# Tuning a minibinder against SUMO

On one face of the small ubiquitin-related modifier (SUMO), the edge of a β-strand runs alongside an α-helix. The strand offers backbone groups for hydrogen bonding, hydrophobic side chains line the groove next to it, and lysines stand around the rim. This is the surface our 64-residue minibinder covers.

Target sequence: MADEEAKVKTEGNVINLVVKDQTGNEVHFKVKMKTRLEKVFNAYCNKKGVDTASVRFLFDGNRAKPDSTPEALGMEDGDVLDCVIEQVGGCSCA

Starting binder: SSEEEKIADIKEFYLIFADAVKKGDYYDVKNSIDIYRSDFQGSARLRMLYELIARRIMALIRAQ

All structures and binding outcomes here are computational predictions, with no experimental measurements behind them.

At the start, the binder's second helix sets I35 against target F29, K39 and V40, while N31, S32 and Y36 hydrogen-bond to the strand's backbone. Salt bridges link D9 and E12 to target K32, D25 to target K30, and D39 to target K39. Throughout, residues belong to the binder unless marked as the target's. Each mutant is built from, and compared with, the best sequence so far, called the working design.

## D9K/D28E

Would D9K/D28E be preferred over the starting design for engaging the target?

Prediction: No, the start is expected to bind far better. D9 in the first helix pairs with target K32, and D28 in the second rests against target H28. The mutant cannot be placed reliably. Repulsion between K9 and target K32 is plausible, but the two mutations are not separated.

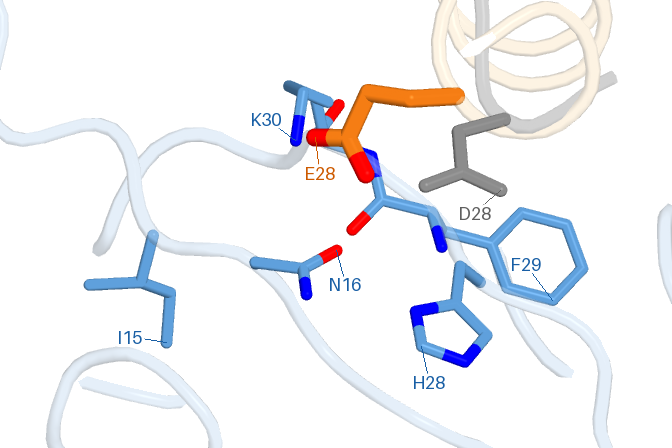
D28E, with the mutant laid onto the earlier pose, near target H28, F29 and K30; the old side chain is gray, the new one orange and target residues blue. Dashes in these pictures mark polar contacts in a single prediction; only those that persist from model to model count as bonds in the text.

## E12Y/D28Y

Is E12Y/D28Y worth pursuing for binding?

Prediction: No, it is predicted to bind worse. Tyrosines replace the acid that pairs with target K32 and the one beside target H28. Losing negative charge may hurt on this lysine-rich surface, though the mutant's position is too uncertain to read new contacts.

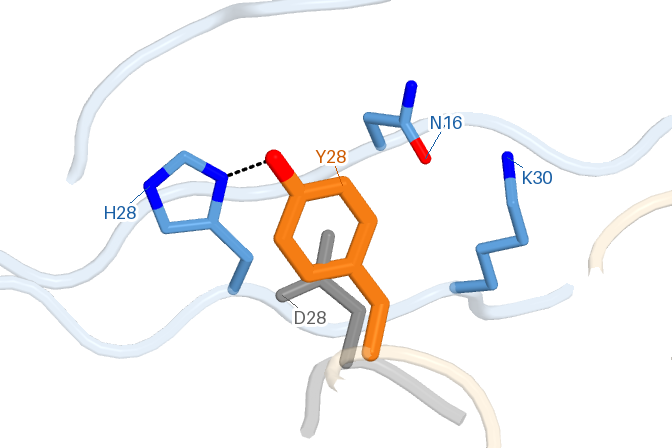
D28Y beside target N16, H28 and K30.

## A20G/I35M

Is binding preserved in A20G/I35M?

Prediction: Preserved and, as modelled, greatly improved. M35 keeps isoleucine's contacts with target F29, K39 and V40 and also reaches target A43, suggesting that a longer, flexible chain fills the groove better. G20 only grazes target K30, where alanine sat against it. Elsewhere, I16 meets target K32, V29 meets target K30 and S38 hydrogen-bonds to target K39, while D9 loses its salt bridge. Either mutation could be responsible, and both enter the working design.

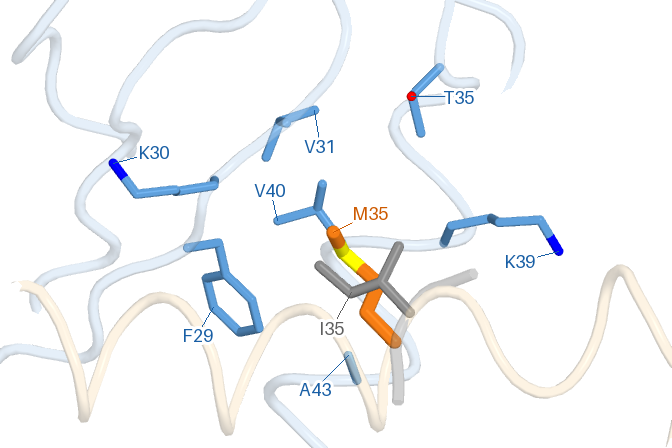
I35M among target F29, K39, V40 and A43.

## F13I/I16L

In which direction does F13I/I16L push binding?

Prediction: Computed binding drops sharply. F13 lies against target K32, which the smaller I13 hardly reaches. L16 still meets target V14 but trades target K32 for target K30, and the V29 and S38 contacts just gained disappear. The first helix may need its original shapes to cradle the hydrocarbon stem of target K32.

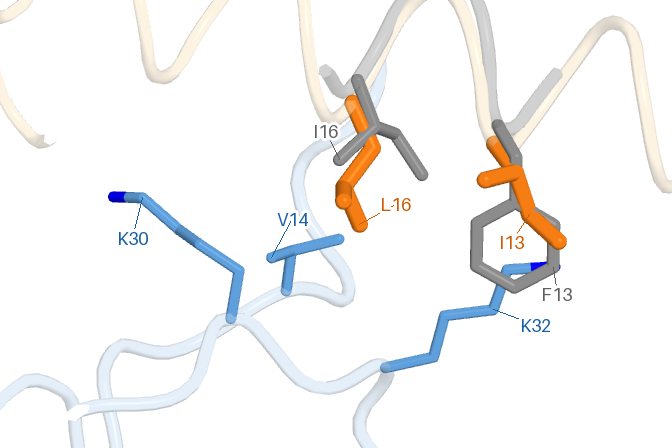
F13I and I16L with target V14, K30 and K32.

## D25G/D28L

Does D25G/D28L make this a better binder?

Prediction: No, it is modelled as a much worse one. Glycine removes the loop's salt bridge to target K30 and makes no lasting contact of its own. L28 adds contact with target F29, and D19 picks up a salt bridge to target K30, but these apparently cannot make up for losing two acids.

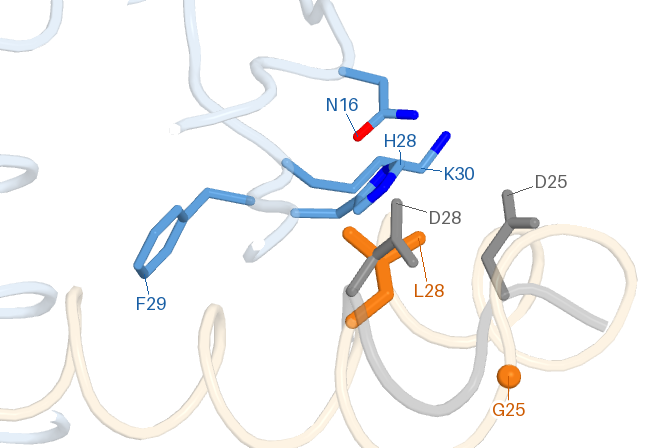
D25G and D28L with target N16, H28, F29 and K30.

## S38R

Would S38R be preferred over the working design?

Prediction: No, the working design is predicted to bind far better. Serine's hydrogen bond to target K39 gives way to a glancing contact between arginine and target N42. A likely cost is the new positive charge near the target's lysines.

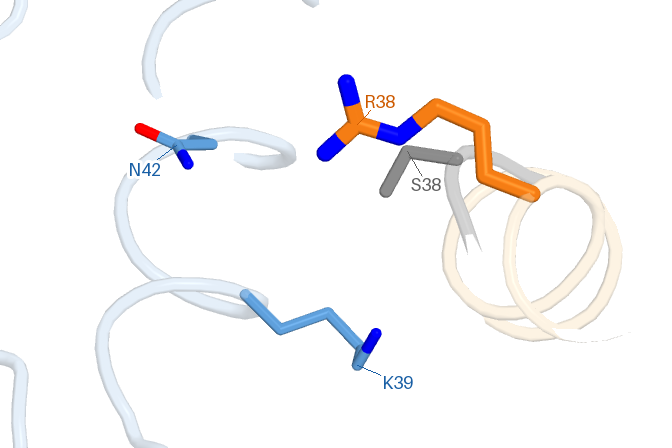
S38R near target K39 and N42.

## G20F/D28Y

Is G20F/D28Y worth pursuing?

Prediction: No, expected binding is much weaker. F20 reaches target V14 and K30, and Y28 keeps aspartate's contacts with target H28 and K30. However, E12 and I16 stop nestling against target K32, and V29 leaves target K30. The two rings may be crowding their neighbors out of place.

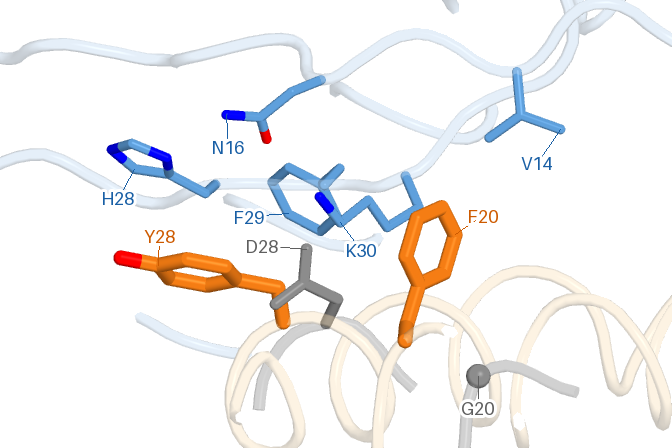
G20F and D28Y with target V14, H28 and K30.

## D25E

Does binding survive D25E?

Prediction: It survives and is predicted to improve. Glutamate keeps the loop's salt bridge to target K30 and adds a hydrogen bond to target N16, probably because one extra methylene brings both within reach. I16 also gains contact with target K30 as V29 loses it. E25 joins the working design.

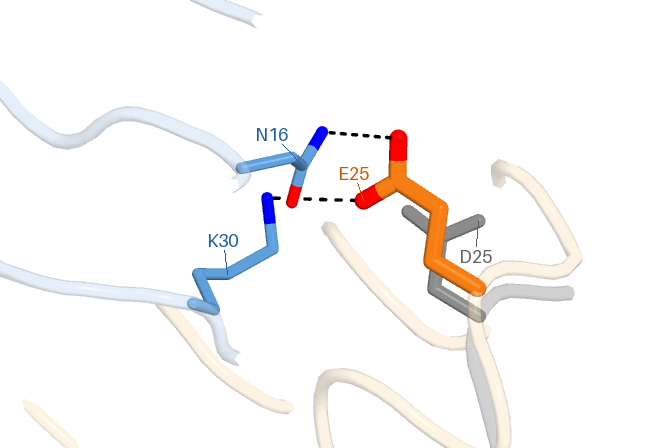
D25E with target N16 and K30.

## E12D/F13Y

Which way does E12D/F13Y move binding?

Prediction: Steeply downward, as computed. D12 retains the salt bridge to target K32, but Y13 gives up phenylalanine's hold on that lysine and merely brushes target K39. E25 loses its bond to target N16, and S32 fits less closely against target K30. Even conservative substitutions can unsettle distant contacts.

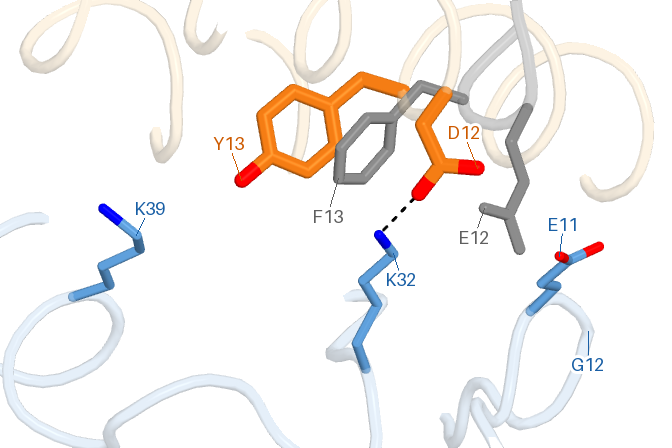
E12D and F13Y with target E11, K32 and K39.

## E25S/Y36I

Does E25S/Y36I improve the binder?

Prediction: No, its predicted binding is far worse. S25 loses glutamate's bonds to target N16 and K30. Y36 hydrogen-bonds to target T35 and the backbone of target K32 while leaning on target K39; isoleucine, shorter and without a hydroxyl, finds no consistent partner. Gains elsewhere, including a restored D9 salt bridge, apparently fall short.

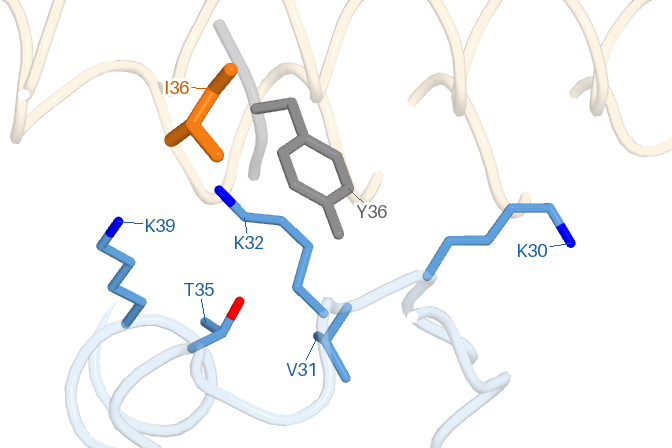
Y36I with target K32, T35 and K39.

## F13I/M35F

Would F13I/M35F engage the target better than the working design?

Prediction: No, the working design has far better modelled binding. F13 covers target K32 and M35 fills the groove, whereas the mutant has no trustworthy docked position. A rigid ring may fit the groove poorly, but F13I also appears in an earlier losing pair, so the cause stays open.

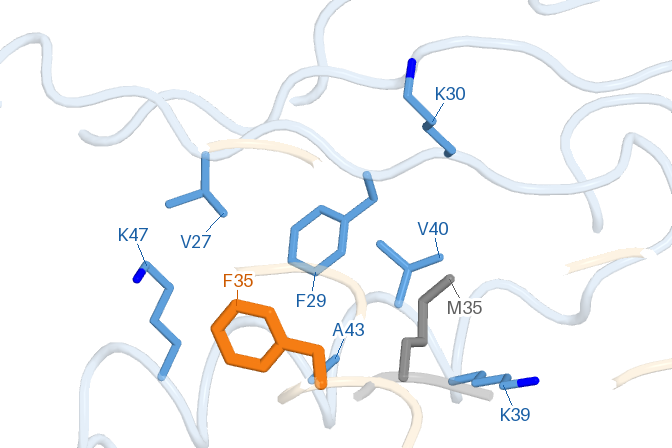
M35F among target F29, K39, V40 and A43.

## E25R/D28S

Is E25R/D28S worth taking further?

Prediction: No, it is expected to bind much worse. R25 finds a salt bridge with target D77 but puts positive charge beside target K30, glutamate's former partner. S28 stays against target H28 and F29, gaining a hydrogen bond to target N16 and losing a backbone one to target K30. The charge reversal is a plausible cause.

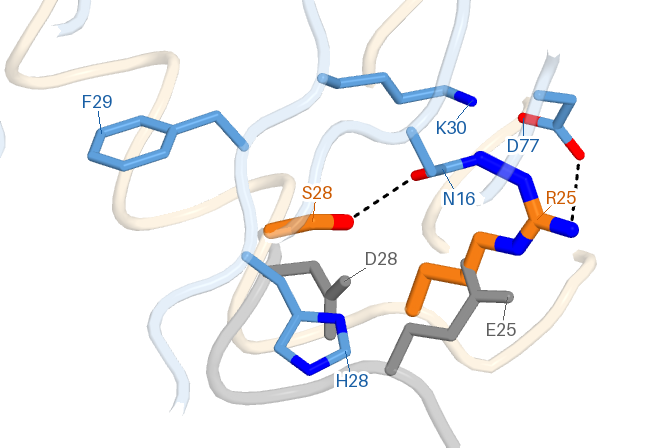
E25R and D28S with target N16, H28, K30 and D77.

## S38L/D39Q

Is binding preserved in S38L/D39Q?

Prediction: No, computed binding is greatly reduced. L38 leaves target K39 for target N46 and K47, and Q39 replaces the salt bridge to target K39 with a hydrogen bond to its backbone. The whole binder shifts, breaking the E12 and F13 contacts with target K32. The D39 charge may help keep it in register.

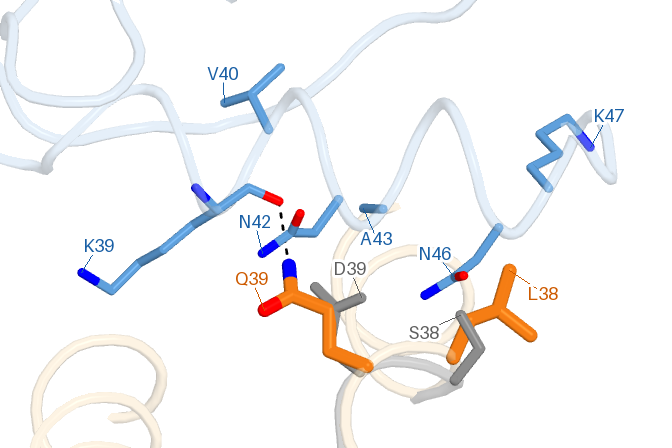
S38L and D39Q, with the old binder laid onto the new pose, near target K39, N46 and K47.

## G20K

In which direction does G20K push binding?

Prediction: Strongly downward in the model. Like glycine, lysine makes only faint contact with target K30. Yet I16 loses target K32, E25 loses its bond to target N16, and Y36 loses target K39. Added bulk or positive charge may disturb how the binder sits.

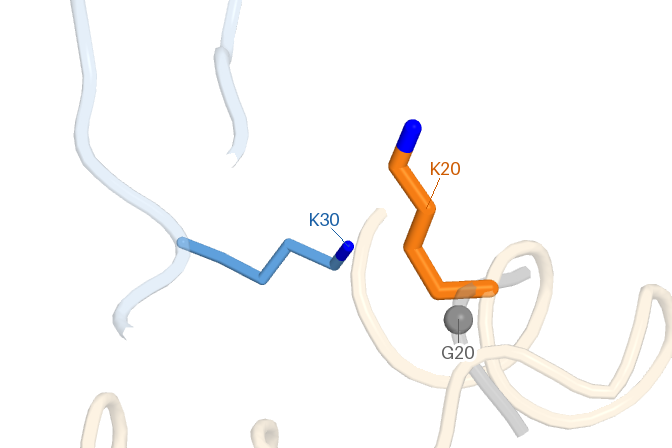
G20K beside target K30.

## Y27E/D28A

Does Y27E/D28A make a better binder?

Prediction: Yes, predicted binding improves. E27, like tyrosine, only skims target H28. A28 stays against target H28 and F29 but lacks D28's backbone hydrogen bond to target K30, and I16 loses touch with that lysine too. The contacts do not explain the gain. Both mutations are carried forward.

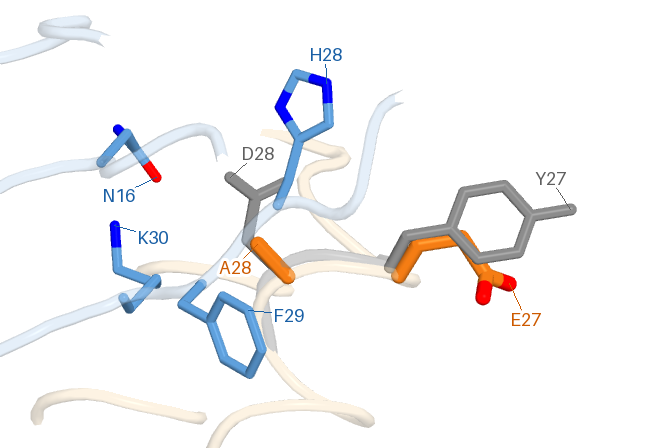
Y27E and D28A with target H28, F29 and K30.

## S38Y

Would S38Y be favored over the working design?

Prediction: No; the two are expected to bind about equally. Tyrosine drops the hydrogen bond to target K39 and forms no stable replacement. That bond therefore looks dispensable, which supports charge as the trouble with S38R. The working design keeps serine.

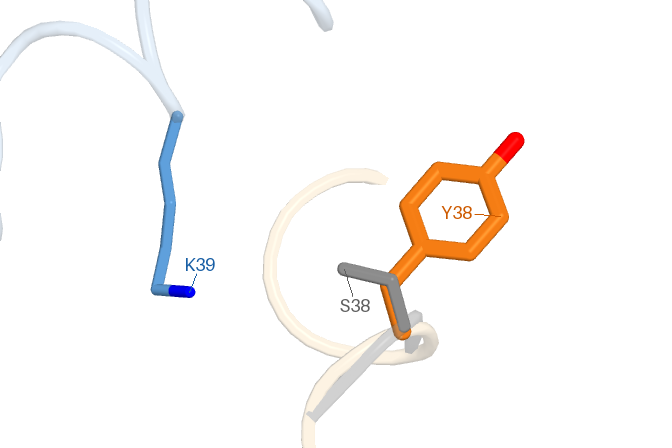
S38Y near target K39.

## E25R/Y36R

Is E25R/Y36R worth pursuing for binding?

Prediction: No, modelled binding is far weaker. Arginines replace the glutamate that links target N16 and K30 and the tyrosine that bonds to target K32 and T35. No reliable bound arrangement emerges, perhaps because lost bonds and added positive charge compound each other.

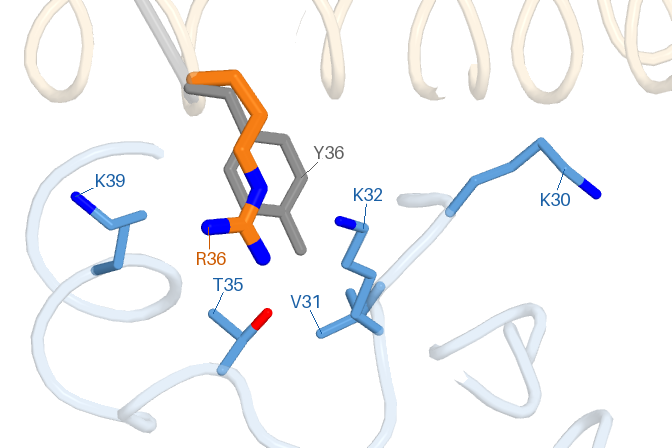
Y36R, with the mutant laid onto the earlier pose, near target K32, T35 and K39.

## S32E

Does S32E retain binding?

Prediction: No, predicted binding falls a long way. Glutamate still touches target K30 but loses serine's hydrogen bond to its backbone, and M35 slips from target F29 toward target V31. Although an acid beside a lysine sounds attractive, this spot seems to need a small hydrogen-bonding group.

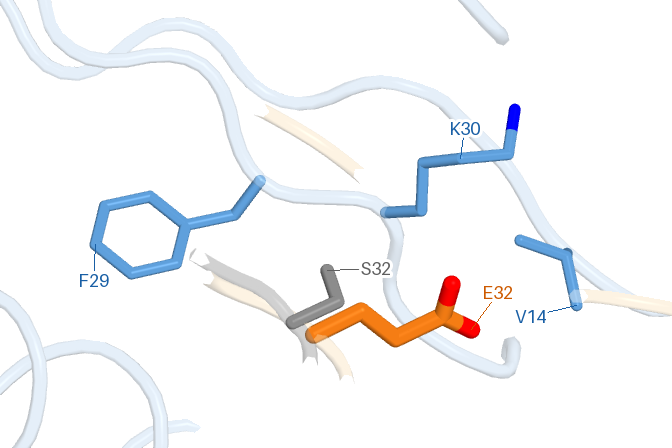
S32E with target V14, F29 and K30.

## The resulting design

The best design overall carries A20G/D25E/Y27E/D28A/I35M. It is predicted to bind far better than the start, with a confidently modelled interface.

Final sequence: SSEEEKIADIKEFYLIFADGVKKGEYEAVKNSIDMYRSDFQGSARLRMLYELIARRIMALIRAQ

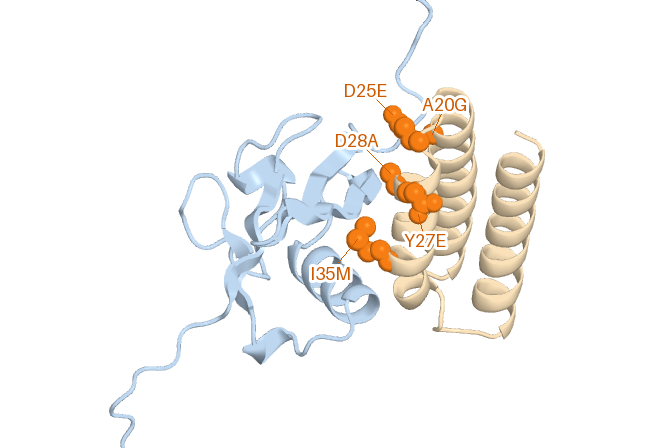
The final complex, with the target pale blue, the binder pale orange and side chains that differ from the start as orange spheres.

## What SUMO wants from a binder

The predictions favor a helix that follows the target's strand edge, with N31, a small S32 and an aromatic Y36 hydrogen-bonding to the backbone of target H28, K30 and K32. Beside them, flexible, hydrophobic M35 occupies the groove at target F29, V40 and A43. From the other helix, F13 and I16 cover target K32, with I16 also reaching target V14.

Around the rim, they favor acids facing lysines: E12 for target K32, D39 for target K39, and E25, long enough to engage both target K30 and N16. The preferred design is small at positions 20 and 28, although G20 arrives together with M35, and A28 with E27, so their individual benefits are uncertain. Position 38 tolerates serine or tyrosine.

The predictions argue against adding positive charge near the target's lysines, placing large side chains at position 20 or glutamate at 32, and giving up hydrogen bonds from S32 or Y36 to the strand.